# Nanobody swaps against a bacterial TfoX N-terminal domain-containing protein

The target, a TfoX N-terminal domain-containing protein: MAYNELLANRVREALIDFPDVEEKKMFKGITFMVDGKMCVSVSGDELMCRVDPMLTDEILERNGCRAMIHSGKIMKGFVYVDQSVLKNTAEFDYFINLCKAYNKVAKAAKSKKKA

The starting nanobody, numbered sequentially along its chain: QVQLQESGGGLVQAGGSLRLSCAASGTIFSIGVSGWYRQAPGKEREFVAAIRRDGRTSYADSVKGRFTISRDNAKNTVYLQMNSLKPEDTAVYYCAVVLYDPESRKFYLYWGQGTQVTVSS

This is the structural model for those sequences.
């Protein structure tokens, strides 16, 4: 497996308060599934974050963040975050909390709640 | 407690127009990213449009050029103008707002109950 095990451990620790977390090893990394939906993946030294599509364009303006491209199209709601960004603890927390918040909301679309 | 109230949905013929409104308690739209999602029967909820704090907008490819999102901060209301409607636009439309508080490092997400839009052929 060609992915950063220390980064995967950081993600694992950040998700410890979530029930029903499954880890799926993939050809190019490890994906953390929460409630049956992808939450975040570690691919090499990067995170692939599933985020609120409403925030995609704003996030893509940040250094070290880039789009997921599929068939020539930007996949809103999916961003890669570079290792250089993740070395900053506050930045890592920002992206992890964004992933956690979106995952909760997607499953709880009928309720109004804090993430 | 924050509440979002959608209005303006209904039945319209293909090629027609509708304007959706979303009113919120407080000034929530001026301090966050607000937008619209939709969910058709048997499909996943999908992003439609968003408007950022600075007024910049984004749209799903399927609605670009037909839909326009706007905000009236004085009325604490977000609008979705939907023109050239197609049967494929038939869905329940949800208003949403996302706030980020950097001090607590928490995101706050608010959703409306949804309003039905039905486009007949």
């Amino acid at each position: 497996m060609a992915y950063n095990e220390l980064l995967a451990n950081r993600v694992r620790e950040a998700l410890i308060d979530f029930p029903d977390v499954e880890e799926k090893k993939m050809f190019k990394g490890i994906t953390f599934m929460v409630d049956g939906k992808m939450c975040v993946s570690v691919s090499g030294d990067e995170l692939m974050c599933r985020v609120d599509p409403m925030l995609t364009d704003e996030i893509l303006e940040r250094n070290g963040c880039r789009a997921m491209i599929h068939s020539g199209k930007i996949m809103k709601g999916f961003v890669y975050v570079d290792q250089s960004v993740l070395k900053n603890t506050a930045e890592f927390d920002y992206f992890i909390n964004l992933c956690k918040a979106y995952n909760k909301v997607a499953k709880a679309a009928k309720s109004k709640k804090k993430a | 407690q924050v509440q979002l109230q959608e209005s303006g949905g209904g039945l319209v013929q293909a090629g027609g127009s509708l304007r959706l409104s979303c009113a919120a308690s407080g000034t929530i739209f001026s301090i966050g990213v607000s937008g619209w999602y939709r969910q058709a029967p048997g499909k996943e909820r999908e992003f439609v449009a968003a408007i950022r704090r600075d007024g910049r907008t984004s749209y799903a490819d399927s609605v670009k050029g037909r839909f326009t999102i706007s905000r009236d901060n004085a009325k604490n209301t977000v609008y979705l103008q939907m023109n050239s409607l197609k049967p494929e636009d038939t869905a329940v439309y949800y208003c949403a707002v996302v706030l980020y508080d950097p001090e607590s490092r928490k995101f706050y997400l608010y959703w409306g109950q949804g309003t039905q839009v039905t486009v007949s052929s």

Every structure and every effect on binding described here is a computed prediction, not a measurement.

## 1. V33L + Y100I

The starting binder is our reference. Its V33, in CDR1, rests against target M54 and L55, while Y100, in CDR3, leans on target Y94. V33L + Y100I is expected to lower affinity sharply. No reliable binding pose emerges; crowding at 33 or loss of the ring at 100 could be responsible.

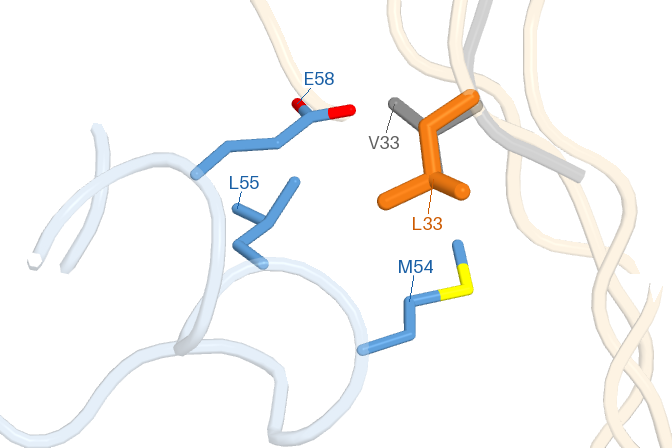
V33L beside target M54, L55 and E58, with the old side chain gray, the new one orange and target residues blue. Throughout, dashed lines are the polar contacts of just the one model drawn; only those that persist from model to model count as bonds in the text.

## 2. Y59F + Y100T

Binder Y59, in CDR2, only grazes target K76, and Y100 meets target Y94. If tested, this mutant should come out far behind the reference. Its placement is uncertain, perhaps because a small, polar threonine cannot replace contact between aromatic rings.

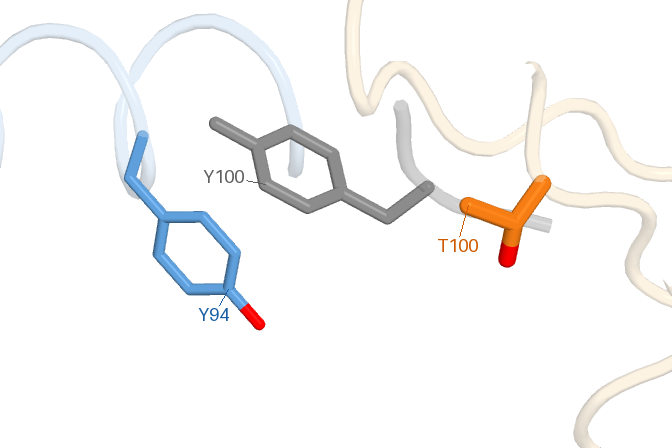
Y100T near target Y94, overlaid on the reference pose.

## 3. S34E + S58T + Y59F

All three binder positions make glancing contacts: S34 with target M54, S58 with D57 and K76, and Y59 with K76. The mutant is predicted to engage the target far less tightly than the reference. It finds no convincing pose. Burying a charge beside methionine could be costly, though that swap is not isolated.

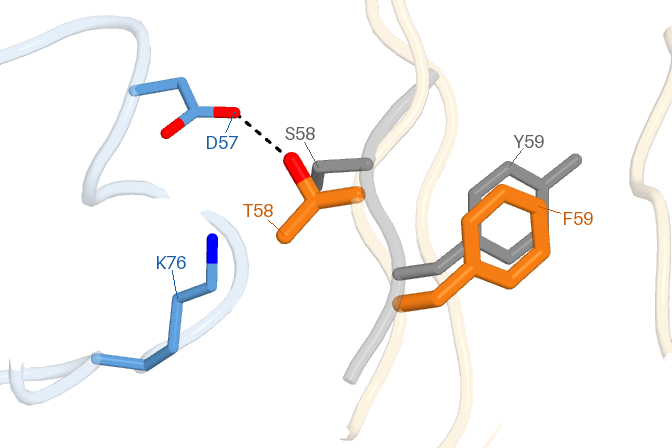
S58T + Y59F beside target D57 and K76.

## 4. A50L + S58D + F107I

In CDR2, binder A50 touches target M54 and S58 brushes D57 and K76. F107, in CDR3, nestles among target Y94, N97, L98 and A101. This mutant should bind much less avidly than the reference. With no dependable pose, crowding of M54, repulsion from D57 and the missing ring all remain suspects.

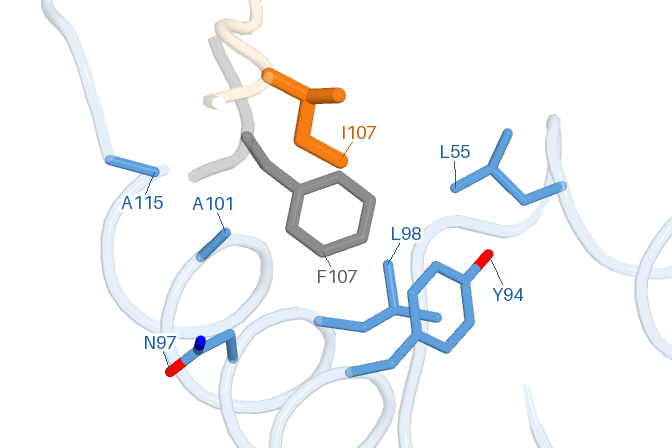
F107I among target Y94, N97, L98 and A101, overlaid on the reference pose.

## 5. G35M + Y100W + F107V

Binder G35 just reaches target M54, while Y100 and F107 share target Y94. Following these swaps, predicted binding is far weaker. The complex is unresolved. Valine probably underfills the space phenylalanine occupied, and either larger residue might clash.

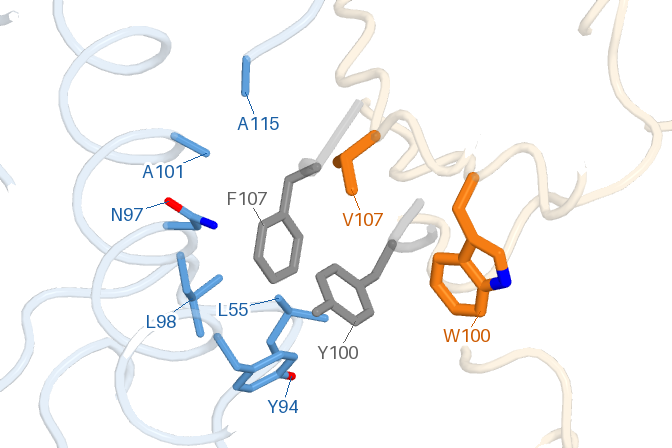
F107V + Y100W near target Y94, N97 and L98, overlaid on the reference pose.

## 6. G35R + F107L + L109W

Binder G35 borders target M54, F107 covers the helix around L98, and L109, also in CDR3, contacts target V105. G35R + F107L + L109W is expected to reduce affinity greatly. No trustworthy pose results. A long, charged arginine seems ill suited to M54's greasy surroundings, but the other swaps may contribute.

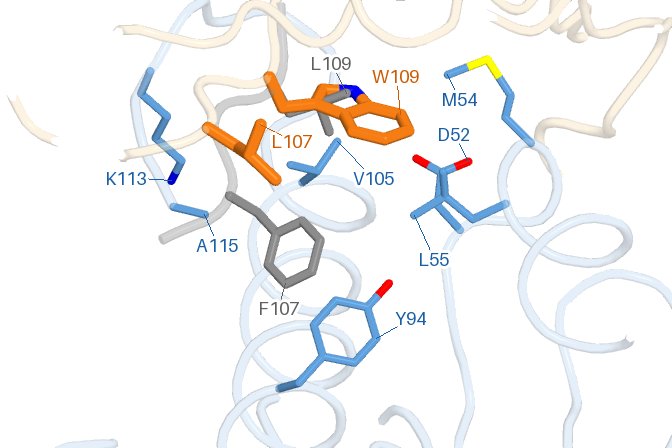
F107L + L109W near target D52, Y94 and V105, overlaid on the reference pose.

## 7. R56N + L109V

Binder R56, in CDR2, forms a salt bridge with target E61, and L109 sits against target V105. In a test, this mutant should fall well behind the reference. Its pose is unsettled. Both replacements are shorter and asparagine is uncharged, so both contacts may suffer.

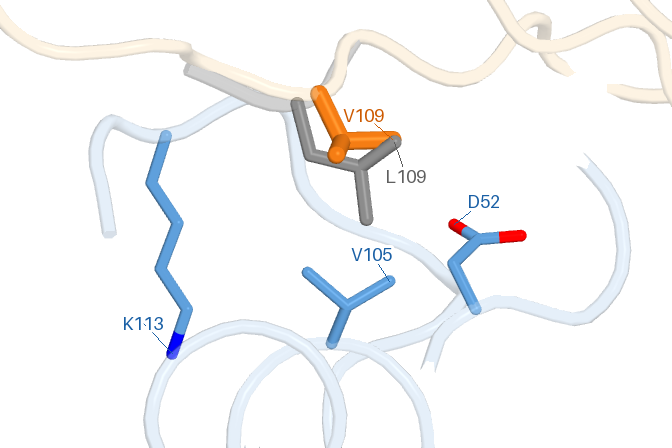
L109V near target D52 and V105, overlaid on the reference pose.

## 8. A96G + F107L

Binder A96, at the base of CDR3, touches target M54, and F107 lies along the helix bearing Y94 and L98. The binder with this pair is modelled to hold the target much less tightly. It cannot be placed with confidence. Both swaps remove nonpolar surface, plausibly loosening the fit.

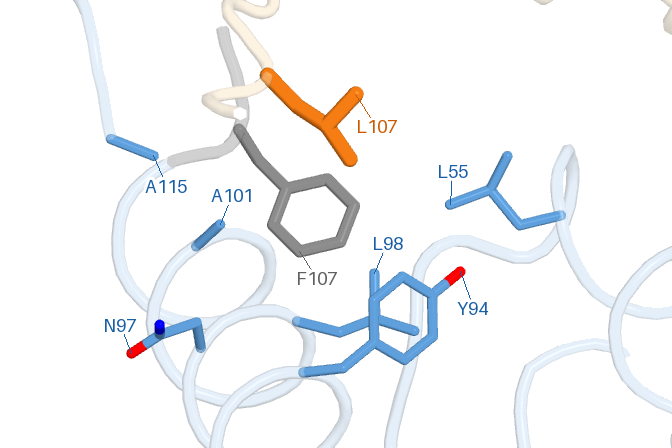
F107L among target Y94, N97, L98 and A101, overlaid on the reference pose.

## 9. Y100L + R105I

Binder Y100 meets target Y94. Nearby in CDR3, R105 touches target A90, pairs with D93 and makes a backbone hydrogen bond with N97. This mutant should bind far less avidly than the reference. No firm pose appears, possibly because nonpolar, aliphatic replacements supply neither the ring nor the charge.

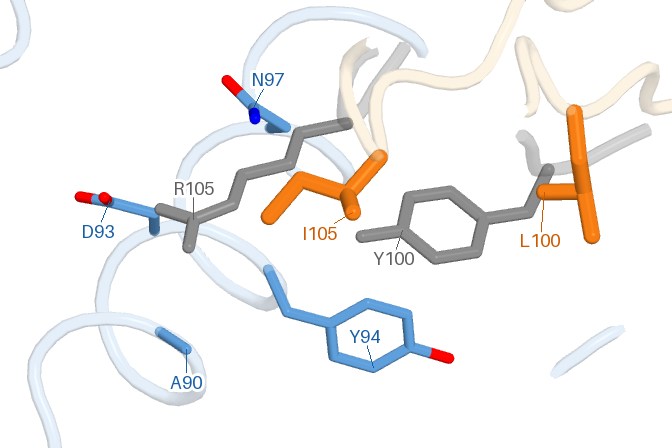
R105I + Y100L beside target A90, D93, Y94 and N97.

## 10. F29L + R52F

Binder F29, in CDR1, has no lasting target contact. R52, in CDR2, lies against target E58 and forms a salt bridge with E61. After F29L + R52F, computed binding is much weaker. There is no credible pose to inspect. Phenylalanine cannot keep the salt bridge, but F29L might instead disturb the loop's own shape.

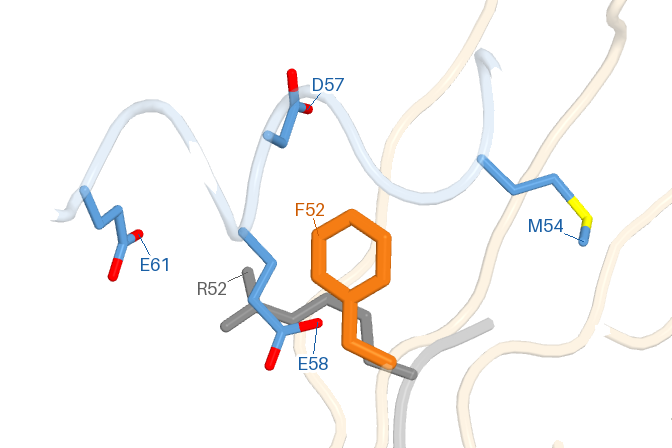
R52F beside target M54, D57, E58 and E61.

## 11. S58Y + Y59D + Y100V

Binder S58 skims target D57 and K76, Y59 skims K76, and Y100 rests on Y94. Together these swaps are expected to cut affinity steeply. The pose is again indeterminate. Every mutant altering Y100 so far has fared badly, which hints that tyrosine matters, although none changes it alone.

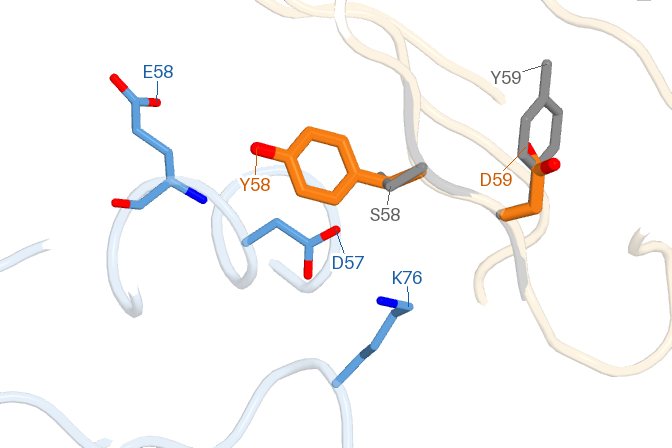
S58Y + Y59D near target D57, E58 and K76, overlaid on the reference pose.

## 12. R52Y + L109Y

Binder R52 contacts target E58 and E61, and L109 contacts target V105. If tested, R52Y + L109Y should come out far ahead of the reference, so both swaps carry forward as the new reference.

Binder Y52 gives up the salt bridge, but lies against target D57 and E58 and hydrogen-bonds to the backbone of M54 and D57. Y109 keeps V105 and reaches target D52, hydrogen-bonding to it. Elsewhere, binder S58 gains hydrogen bonds to target D57 and K76, and R53 pairs with target E58, while V33 loses target M54 and Y37 loses P53. Tyrosine's broad ring and polar tip plausibly suit these mixed surfaces, but the credit cannot be divided between the swaps.

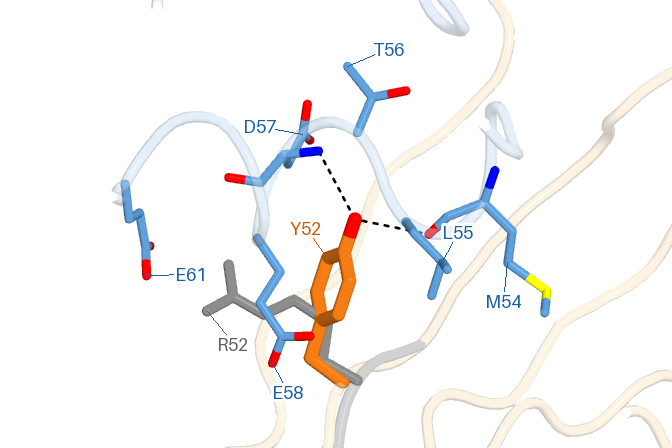
R52Y beside target M54, D57, E58 and E61.

## 13. I31R + Y52F + Y59F

Binder I31, in CDR1, makes no persistent target contact. Y52 has its ring against target D57 and E58 and its backbone-directed hydrogen bonds, while Y59 grazes K76. This mutant is predicted to engage the target more tightly, and it becomes the reference with all three swaps.

Binder F52 keeps the ring contacts without the hydrogen bonds, R31 has no steady partner, and F59 still only grazes K76. The R53 salt bridge disappears. These contacts do not explain the gain, but they suggest the hydroxyl at 52 is dispensable. They also show that F52 and F59, present in earlier poor mutants, can be accommodated in this background.

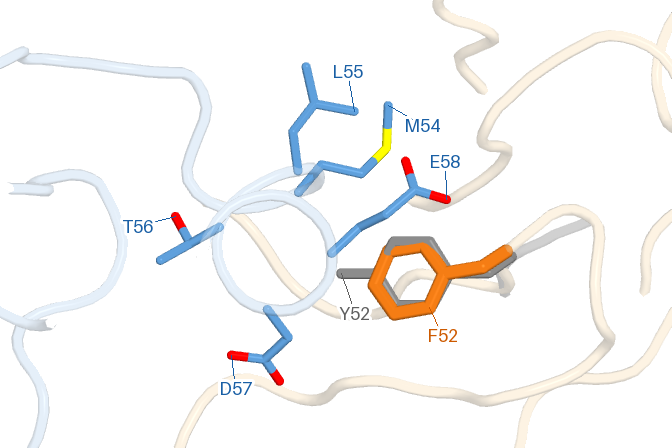
Y52F beside target M54, D57 and E58.

## 14. A96Q + V98I

In the reference, binder A96 lightly touches target M54, and V98, in CDR3, contacts M54 and L55. The mutant should bind much less avidly.

Binder Q96 now presses on M54, I98 adds target D52, and the R53 salt bridge returns. However, framework E44 loses its salt bridge to target K110, and framework R45 loses target A109. Extra bulk at the centre may shift the binder enough to open this edge.

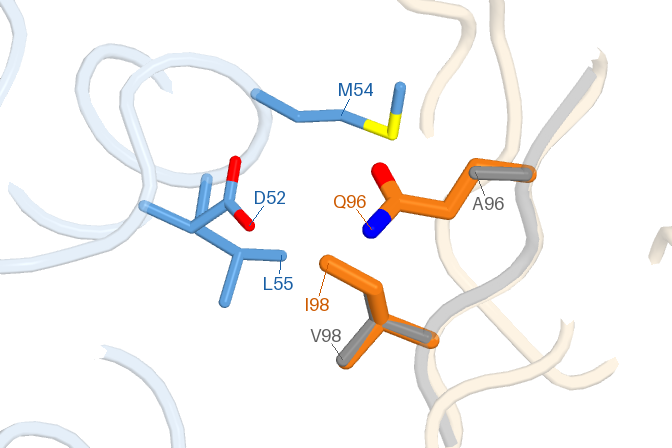
V98I + A96Q beside target D52, M54 and L55.

## 15. R56V + S58E

Binder R56 pairs with target E61, and S58 hydrogen-bonds to target D57 and K76. Following R56V + S58E, predicted binding is far weaker.

Valine makes no stable contact. The new glutamate forms a salt bridge with K76 but also puts negative charge next to D57. That repulsion and the lost E61 pairing probably outweigh the new bridge.

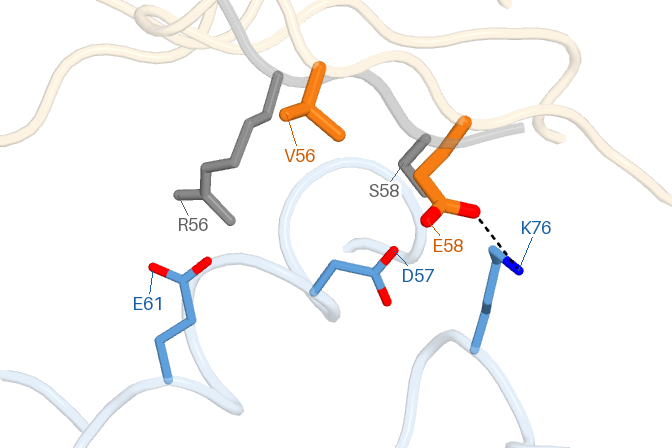
S58E + R56V beside target D57, E61 and K76.

## 16. S58A + F59P + Y100T

Binder S58 links target D57 and K76, F59 brushes K76, and Y100 contacts Y94. These swaps are expected to lower affinity markedly. No pose is well supported. Alanine lacks the hydrogen-bonding hydroxyl, proline may distort the strand, and threonine removes the ring; any could contribute.

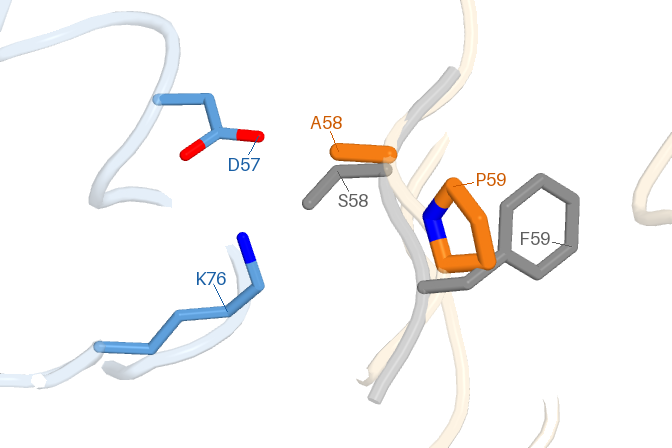
S58A + F59P near target D57 and K76, overlaid on the reference pose.

## 17. G35V + F52H

Binder G35 sits at the fringe of target M54, and F52 lies across target D57 and E58. Put to the test, this mutant should trail the reference by a wide margin. Its position is doubtful. Valine may crowd M54, or the smaller, more polar histidine may cover the helix poorly.

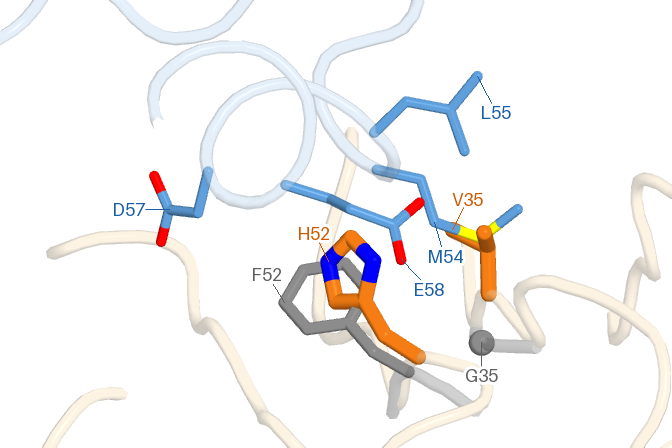
F52H + G35V near target M54, D57 and E58, overlaid on the reference pose.

## 18. G35S + R105E

Binder G35 borders target M54, while R105 touches A90, pairs with D93 and bonds to N97 through the backbone. The mutant is modelled to engage the target far less tightly than the reference.

It adopts a different pose, with binder S35 grazing target N9 and E105 lacking a steady partner. Charge reversal opposite D93 is a likely cause, though G35S is not excluded.

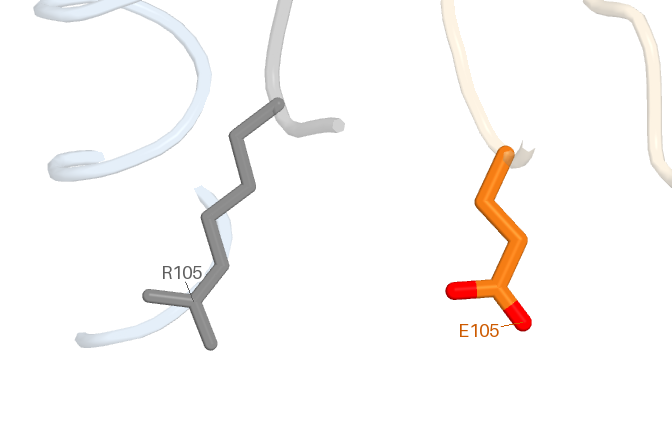
R105E with the old binder overlaid on the new pose, where no target residue is close enough to draw.

## 19. A96G + F107L

This pair now enters the current reference, where binder A96 skims target M54 and F107 contacts Y94, N97, L98 and A101. The mutant should bind far less avidly.

Binder G96 still skims M54, but L107 keeps only L98 and A101. Losing Y94 and N97 suggests that leucine cannot span the patch as the ring does.

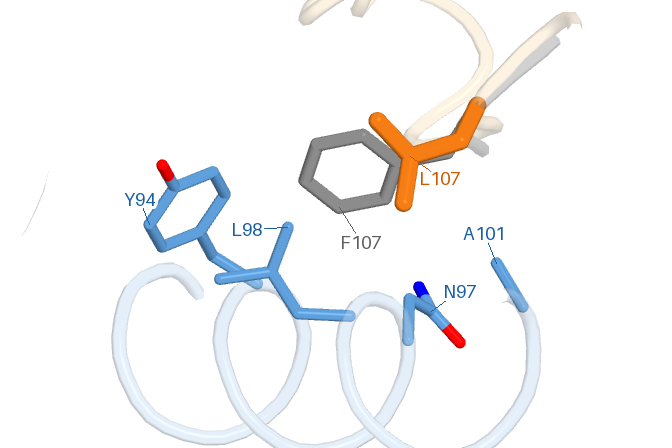
F107L among target Y94, N97, L98 and A101.

## The final design and what the target wants

The best design is mutant 13, which differs from the start by I31R + R52F + Y59F + L109Y. It has a confidently modelled interface and is predicted to bind far better than the starting binder.

Its sequence: QVQLQESGGGLVQAGGSLRLSCAASGTIFSRGVSGWYRQAPGKEREFVAAIFRDGRTSFADSVKGRFTISRDNAKNTVYLQMNSLKPEDTAVYYCAVVLYDPESRKFYYYWGQGTQVTVSS

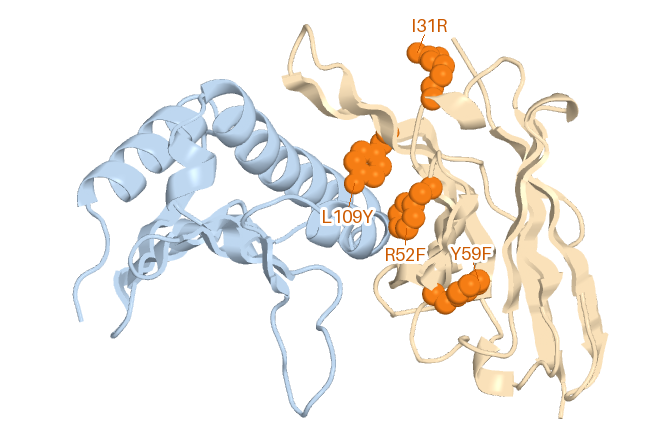
The final complex, with the target pale blue, the binder pale orange and side chains differing from the start as orange spheres.

The predictions favor a snug, largely nonpolar cradle for target M54 and L55, built from binder V33, Y37, F47, A50 and V98, with G35 and A96 kept small. Around it they favor aromatic rings: phenylalanine or tyrosine at 52 against target D57 and E58, Y100 against Y94, F107 across the Y94 to A101 stretch, and Y109 and W111 against V105. Binder Y37 and Y109 also supply hydrogen bonds to target D52.

At the rim, they favor binder R56 opposite target E61, R105 opposite D93, E44 opposite K110, and a small, neutral S58 between D57 and K76. They disfavor added bulk near M54, acidic side chains facing D57 or D93, and replacing the rings at 100 and 107. Because every mutant combines swaps, these preferences remain inferences about individual positions.